The target was outer membrane protein H from Snodgrassella: MFKKIVLTFAATLLSCTLAWAESIQKLGFIDTSRVYQQSIQAQSIQKDLDKEFAPRQKKLQVMQTEGLKLKEAIESGKIPVTEREAKIKQMLQMDQQYKEAAAELAEEYNLRRNEEFASLQQNANKVIIDMARKEGYDLIIQDAIFVNSKFDITDAVIKALNAQKQ

The starting design was a 68-residue minibinder: SSEAEKRRILETAEQKYLQNREEFQRVLRKLEENAANGLPFAENVMQFLRNLIQSMEDMLEFVRRELA

Predicted structure:
């Protein structure tokens, strides 16, 4: 009876140890608040919106200033009694026009800002997914009470996002 | 009369300010709900609306003094 049969079974048993248990989860953490605050695109959105709306903001400042001057004149008693009713009517009309224009500007500014933020969020998500695929991340999270800084990839994401020149 | 016309102008303005204030308060509450849901970058608009609502309160005070 040959010792070769025992050696054959032993070699077969040793080959079963291949490391399916060695699958490693690669985890990343992103502080999305930092991504959206520190990106060049986010800073450009704020600057571009302020520039887009500047002419209307200046018009509103003029309307507000003129209304306040008229209100002060009425309240100081410097308006002749015979003109006071007409000046009050004029001041109320100017102030109503200002407030309606101001509300409209605020709504349009917010809508435009939400559109730009949605575009930034889509671009950031694309960058994150591309990095995850290239670097082999299994999971990237954005909300944690605690994370070890070695899992934090926020700066790398910001750098990659900024390299697109958004 | 001049006094009746003045009162009508002031009462019309008062109703307009009350209506606009309620509308702006509604918009502000909606923005505040969105901020609580983690949507960033609305604070400047919310502060502008708060200032505008305060300005409406000041104008309501003026109109009511003129009606008294």
């Amino acid at each position: 009876m040959f010792k070769k049969i025992v050696l054959t079974f032993a070699a077969t048993l040793l080959s079963c140890t291949l490391a399916w248990a060695e699958s490693i989860q690669k985890l990343g953490f992103i502080d999305t608040s930092r991504v959206y605050q520190q990106s060049i695109q986010a800073q450009s959105i704020q600057k571009d919106l302020d520039k887009e709306f500047a002419p209307r903001q200046k018009k509103l400042q003029v309307m507000q200033t003129e209304g306040l001057k008229l209100k002060e004149a009425i309240e100081s008693g410097k308006i002749p009694v015979t003109e006071r009713e007409a000046k009050i009517k004029q001041m109320l009309q100017m102030d109503q026009q200002y407030k309606e224009a101001a509300a409209e500007l605020a709504e349009e500014y917010n809508l435009r800002r939400n559109e730009e933020f949605a575009s930034l969020q889509q671009n950031a998500n694309k960058v994150i997914i591309d990095m995850a695929r290239k670097e082999g991340y299994d999971l990237i999270i954005q909300d944690a009470i605690f994370v070890n800084s070695k899992f934090d990839i926020t700066d790398a994401v910001i750098k990659a996002l900024n390299a697109q020149k958004q | 009369s001049s006094e009746a016309e003045k009162r009508r102008i002031l009462e019309t303005a008062e109703q307009k300010y009350l209506q606009n204030r309620e509308e702006f308060q509604r918009v502000l509450r909606k923005l505040e709900e969105n901020a609580a849901n983690g949507l960033p970058f609305a604070e400047n608009v919310m502060q502008f609306l708060r200032n505008l609502i305060q300005s409406m309160e000041d104008m309501l005070e003026f109109v009511r003094r003129e009606l008294a």

The site lay along the target's helices. One end mixed hydrophobic I74, I88, M91 and L92 with charged residues. The middle offered A102, A103 and A106, bordered by D95, K99, E100 and E107, and the far end included Y36, N110, R113 and F117. The binder met this surface with two helices and their connecting loop. All structures and outcomes here were computed, with a prediction rather than an assay judging each edit.

Each round made one edit to the incumbent, the best design so far, and only an edit that ranked higher was carried forward.

## Round 1: M59→D

Here M59→D sharply lowered predicted binding. On helix 2, the methionine had rested against target K71, M91 and D95. Aspartate formed a salt bridge with target K99, but gave up that packing and put a negative charge beside D95. Lost packing and repulsion probably outweighed the new bridge.

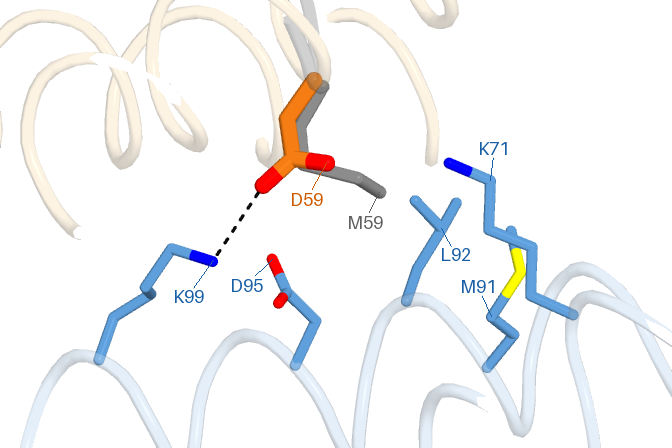
M59→D, with the old side chain in gray, the new one in orange, and target K71, M91, L92, D95 and K99 in blue. The close-ups each come from a single predicted structure, whose polar contacts are dashed; the text follows the consensus of the predictions, so the two can differ.

## Round 2: I9→E

In terms of predicted binding, I9→E was neither a gain nor a loss. This helix 1 isoleucine had leaned on target K89. Glutamate kept the contact and added a salt bridge, whose benefit may have been offset by the cost of stripping water from the charges.

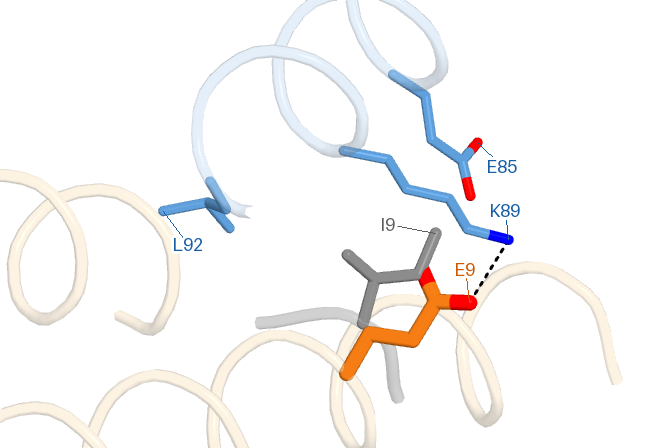
I9→E beside target E85, K89 and L92.

## Round 3: F62→H

Consider F62→H: it badly hurt predicted binding. The helix 2 phenylalanine had nestled among target K71, I74, E75, I88 and M91. The variant could not be placed reliably, so its contacts were unknown. A smaller, more polar ring plausibly suited this largely greasy patch poorly.

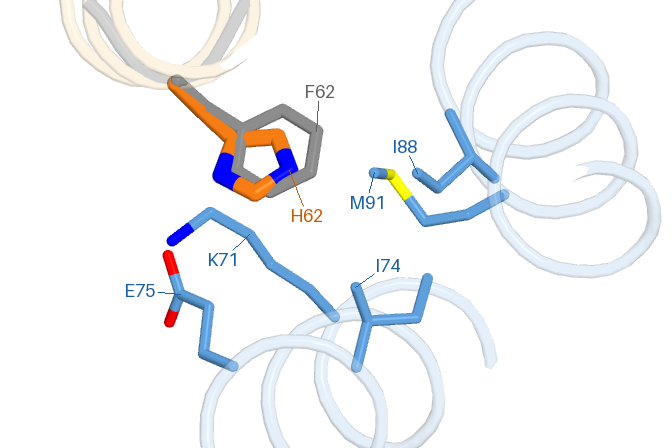
F62→H laid onto the earlier design's pose, with target K71, I74, E75, I88 and M91.

## Round 4: K6→Y

The computed binding call for K6→Y was no change. Early in helix 1, lysine had touched target E85 while sitting near the like charge of R84. Tyrosine removed that repulsion and lay against E85 and I88. Losses elsewhere, including binder S2's hydrogen bond to E85, may have cancelled any benefit.

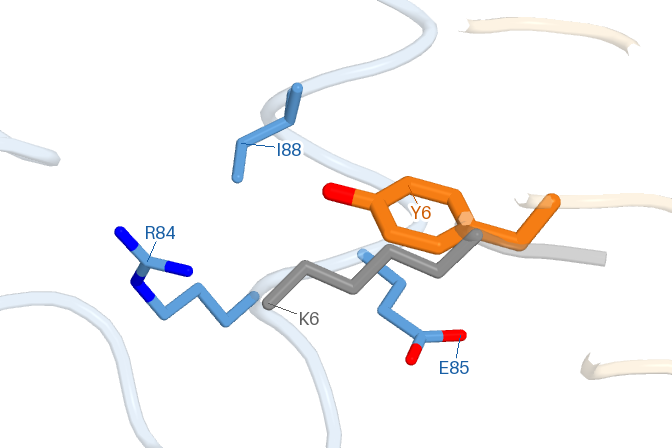
K6→Y beside target R84, E85 and I88.

## Round 5: N20→L

Here N20→L kept predicted binding steady. The helix 1 asparagine had only grazed target E100, whereas leucine settled against it. A hydrocarbon side chain probably had little to gain from so polar a partner.

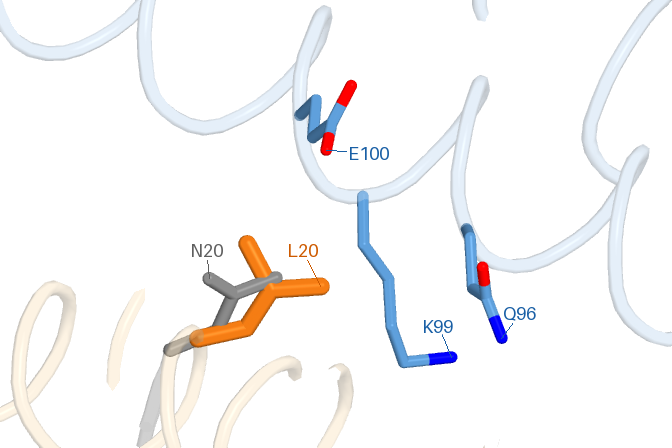
N20→L near target Q96, K99 and E100.

## Round 6: I9→Q

In modelled binding, I9→Q was level with the incumbent. Glutamine lay against target K89, as isoleucine and glutamate had. Position 9 thus appeared to accept hydrophobic, acidic and neutral polar side chains alike.

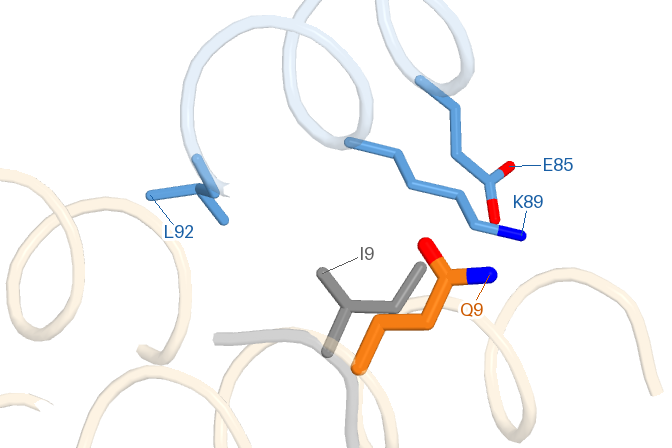
I9→Q beside target E85, K89 and L92.

## Round 7: E5→Q

Take E5→Q: it did not change predicted binding. Near the start of helix 1, glutamate had sat close to the similarly negative target E85. Glutamine removed the charge but found no lasting contact, suggesting that the repulsion had cost little.

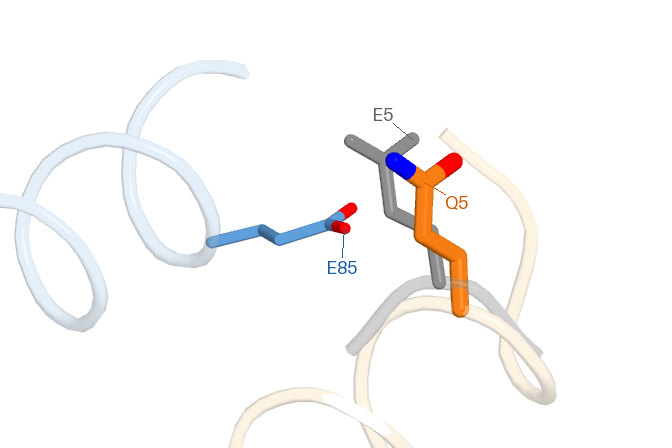
E5→Q with target E85.

## Round 8: Y17→R

The binding prediction for Y17→R was no change. On helix 1, tyrosine had lain across target D95, Q96 and K99 and hydrogen-bonded to D95. Arginine made a salt bridge with D95 and hydrogen bonds to Q96 and the backbone of L92. This looked like an even trade of ring packing for polar bonds.

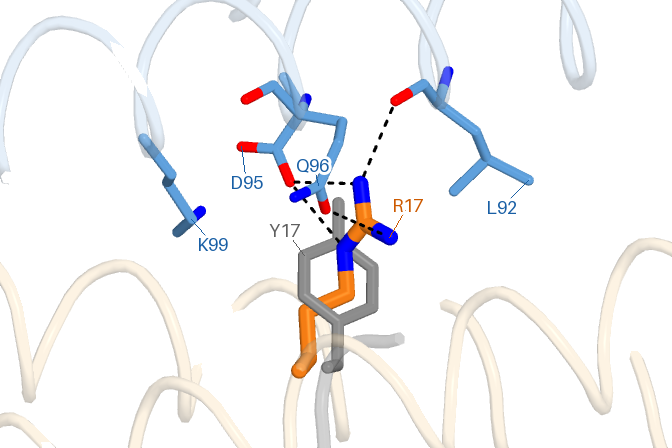
Y17→R among target L92, D95, Q96 and K99.

## Round 9: E23→R

Here E23→R raised predicted binding. The helix 1 glutamate had faced another negative charge, target E107. Arginine instead formed salt bridges with target E100 and E107, and turning repulsion into attraction was the likely source of the gain. The loop's contacts also shifted, with binder F41 leaving target Y36 for A42 and Q46. This variant became the incumbent.

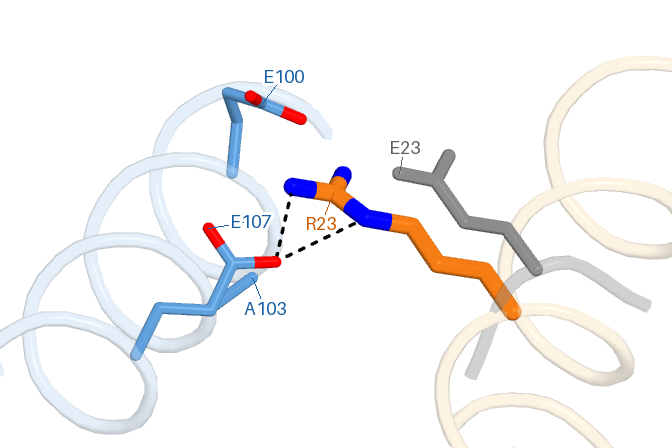
E23→R beside target E100, A103 and E107.

## Round 10: F41→A

In terms of predicted binding, F41→A was an improvement over the incumbent. The loop phenylalanine had contacted target A42, I45, Q46, R113 and F117, with a backbone hydrogen bond to Y109. Alanine merely brushed Q46 and R113, so the local contacts did not explain the gain.

Elsewhere, binder F24 gained contact with target A102, and binder V27 with target A106 and E107. Removing the bulky ring may have let helix 1 seat better. The edit was carried forward with E23→R.

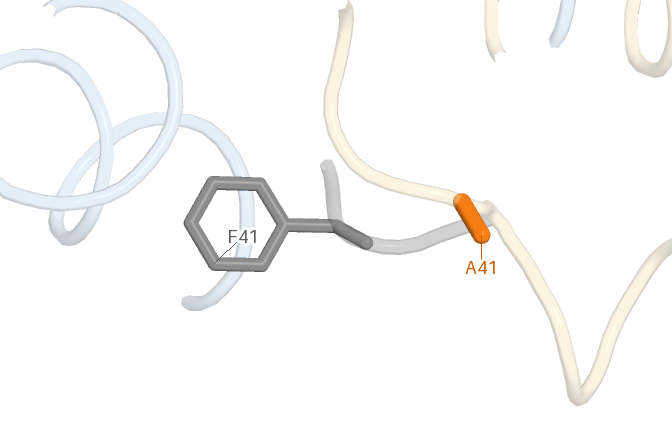
F41→A, with the old binder laid onto the new pose and no target residue near enough to draw.

## Round 11: K30→R

Consider K30→R: it made no real difference to expected binding. Late in helix 1, lysine had rested on target N110, which arginine scarcely reached. The positive charge was preserved, and the lost packing seemed dispensable.

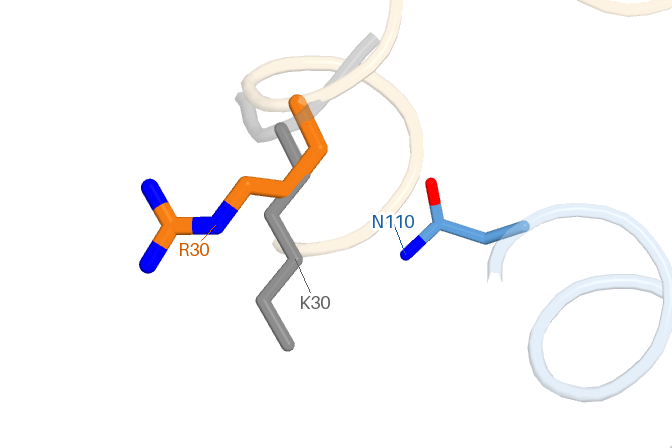
K30→R with target N110.

## Round 12: A41→P

The computed binding call for A41→P was no change. Alanine had skimmed target Q46 and R113, and proline skimmed only R113. Proline restricts the backbone, but the loop apparently tolerated either compact residue.

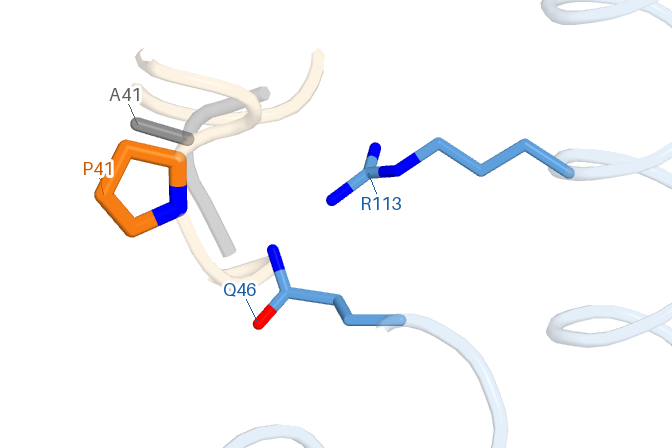
A41→P near target Q46 and R113.

## Round 13: F24→R

Here F24→R held predicted binding steady. The helix 1 ring had covered target K99, A102 and A103. Arginine touched A103 and E107 and formed salt bridges with E100 and E107. Binder R23 already paired with those acids, which perhaps left little for another arginine to add.

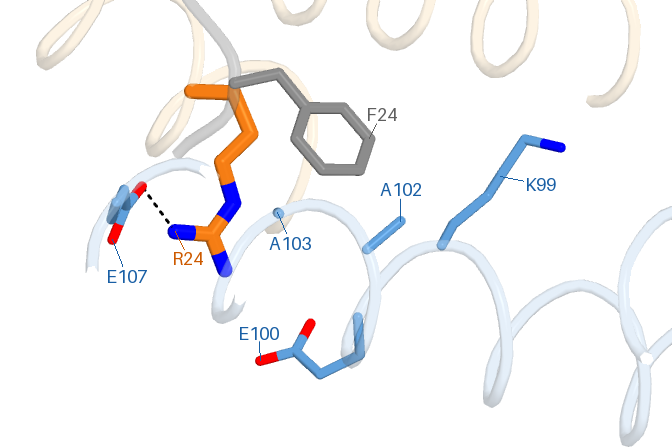
F24→R among target K99, E100, A102, A103 and E107.

## Round 14: L31→N

In modelled binding, L31→N was a step backward from the incumbent. Late in helix 1, leucine had only lightly touched target N110 and R113. Asparagine hydrogen-bonded to N110, but binder G38 lost its backbone hydrogen bond to target S33, and binder P40 came off target Q37. Leucine, which favors helices more than asparagine does, may have helped position the nearby loop.

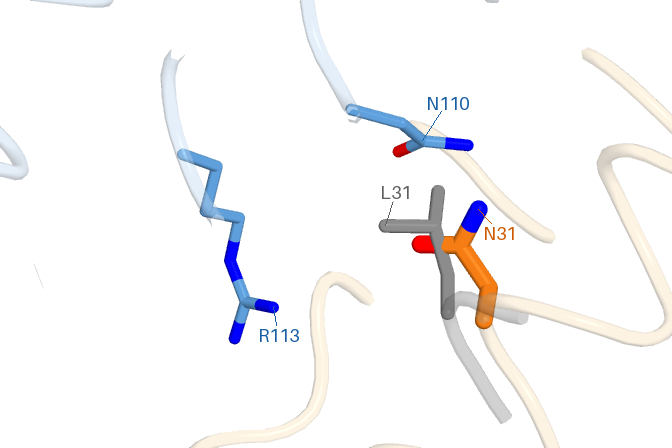
L31→N beside target N110 and R113.

## Round 15: F24→V

Take F24→V: it helped predicted binding. Where phenylalanine had spanned target K99, A102 and A103, valine touched only A103. Binder R23 lost its bridge to target E100 but gained packing against E107, and binder V27 reached target N110. Since the long arginine had brought no gain here, a compact side chain may have let helix 1 fit more snugly. The edit joined E23→R and F41→A in the incumbent.

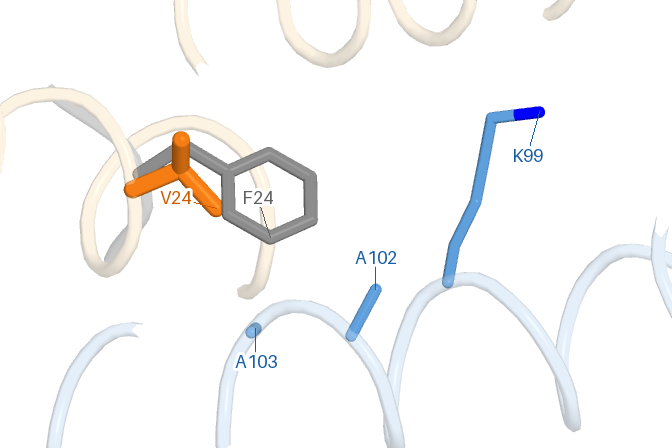
F24→V beside target K99, A102 and A103.

## Round 16: N20→Q

The binding prediction for N20→Q was no change. Asparagine had hovered at the edge of target K99, E100 and A103. The longer glutamine lay against K99 and hydrogen-bonded to E100 and the backbone of Q96. Those bonds may simply have replaced similar ones to water.

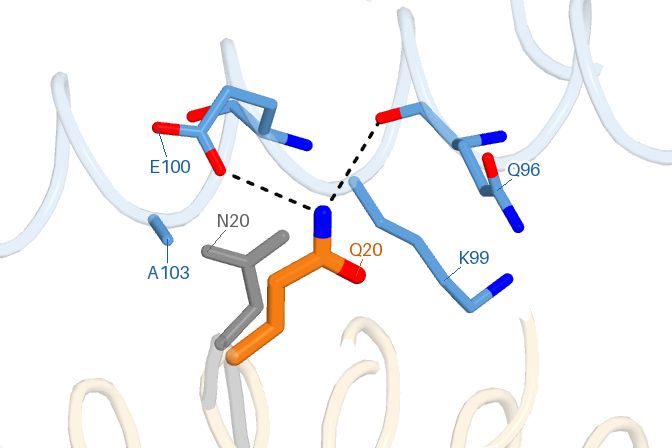
N20→Q among target Q96, K99, E100 and A103.

## Round 17: V27→A

Here V27→A left predicted binding about where it was. The helix 1 valine had contacted target A106, E107 and N110. Alanine kept A106 and made a backbone hydrogen bond with N110. New packing by binder L31 against N110 and binder L49 against A106 possibly compensated for the lost bulk.

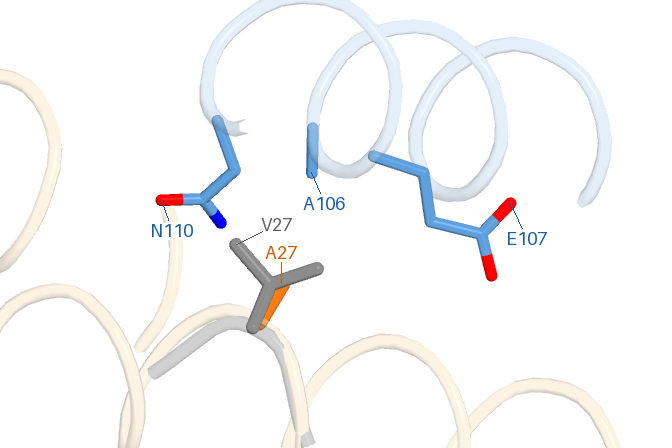
V27→A beside target A106, E107 and N110.

## Round 18: N20→F

In terms of predicted binding, N20→F was neither ahead of nor behind the incumbent. Phenylalanine replaced asparagine's glancing contacts with packing against target Q96, K99 and E100, while binder R23 came off target A103. As with leucine and glutamine, extra contact with this polar stretch seemed to count for little.

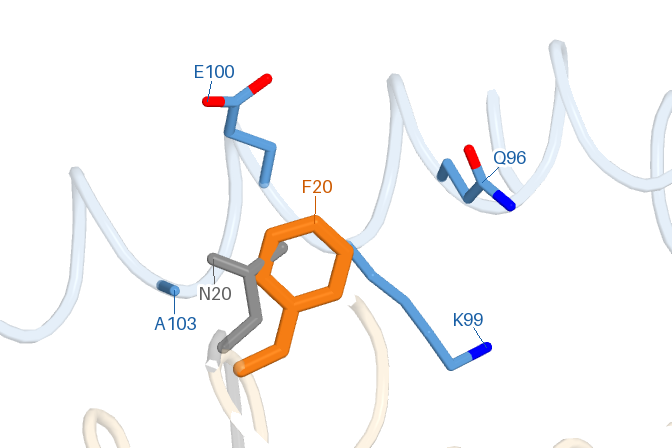
N20→F among target Q96, K99, E100 and A103.

## The final design

The best design carried E23→R, F24→V and F41→A. It ranked far above the start, and its interface was predicted with confidence.

Its sequence was: SSEAEKRRILETAEQKYLQNRERVQRVLRKLEENAANGLPAAENVMQFLRNLIQSMEDMLEFVRRELA

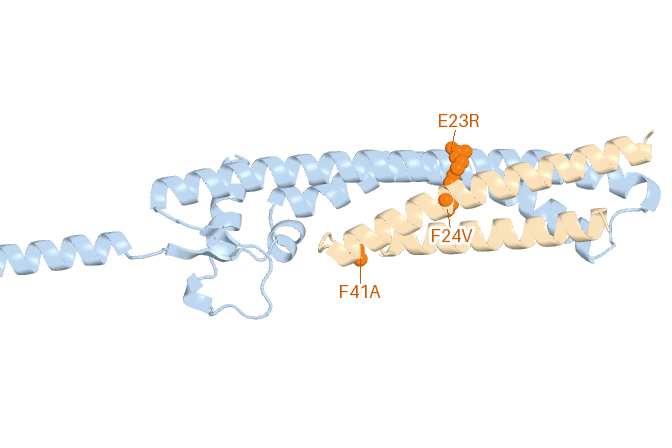
The final complex, with the target in pale blue, the binder in pale orange, and the side chains that differ from the start as orange spheres.

## What the target wants

On helix 2, the predictions favored large hydrophobic side chains at binder positions 59 and 62, against the target patch around I74, I88 and M91. On helix 1, they favored arginine at 23, facing target E107, a compact hydrophobic residue at 24, over target A103, and leucine at 31. In the loop, alanine at 41 outranked phenylalanine, and proline served about as well as alanine. Positions 5, 6, 9, 17, 20, 27 and 30 tolerated the edits tried.

The predictions argued against aspartate at 59, histidine at 62, asparagine at 31, glutamate at 23 and phenylalanine at 24 or 41. They also cautioned against choosing a residue merely because it adds a salt bridge or hydrogen bond, especially at the expense of hydrophobic packing on helix 2.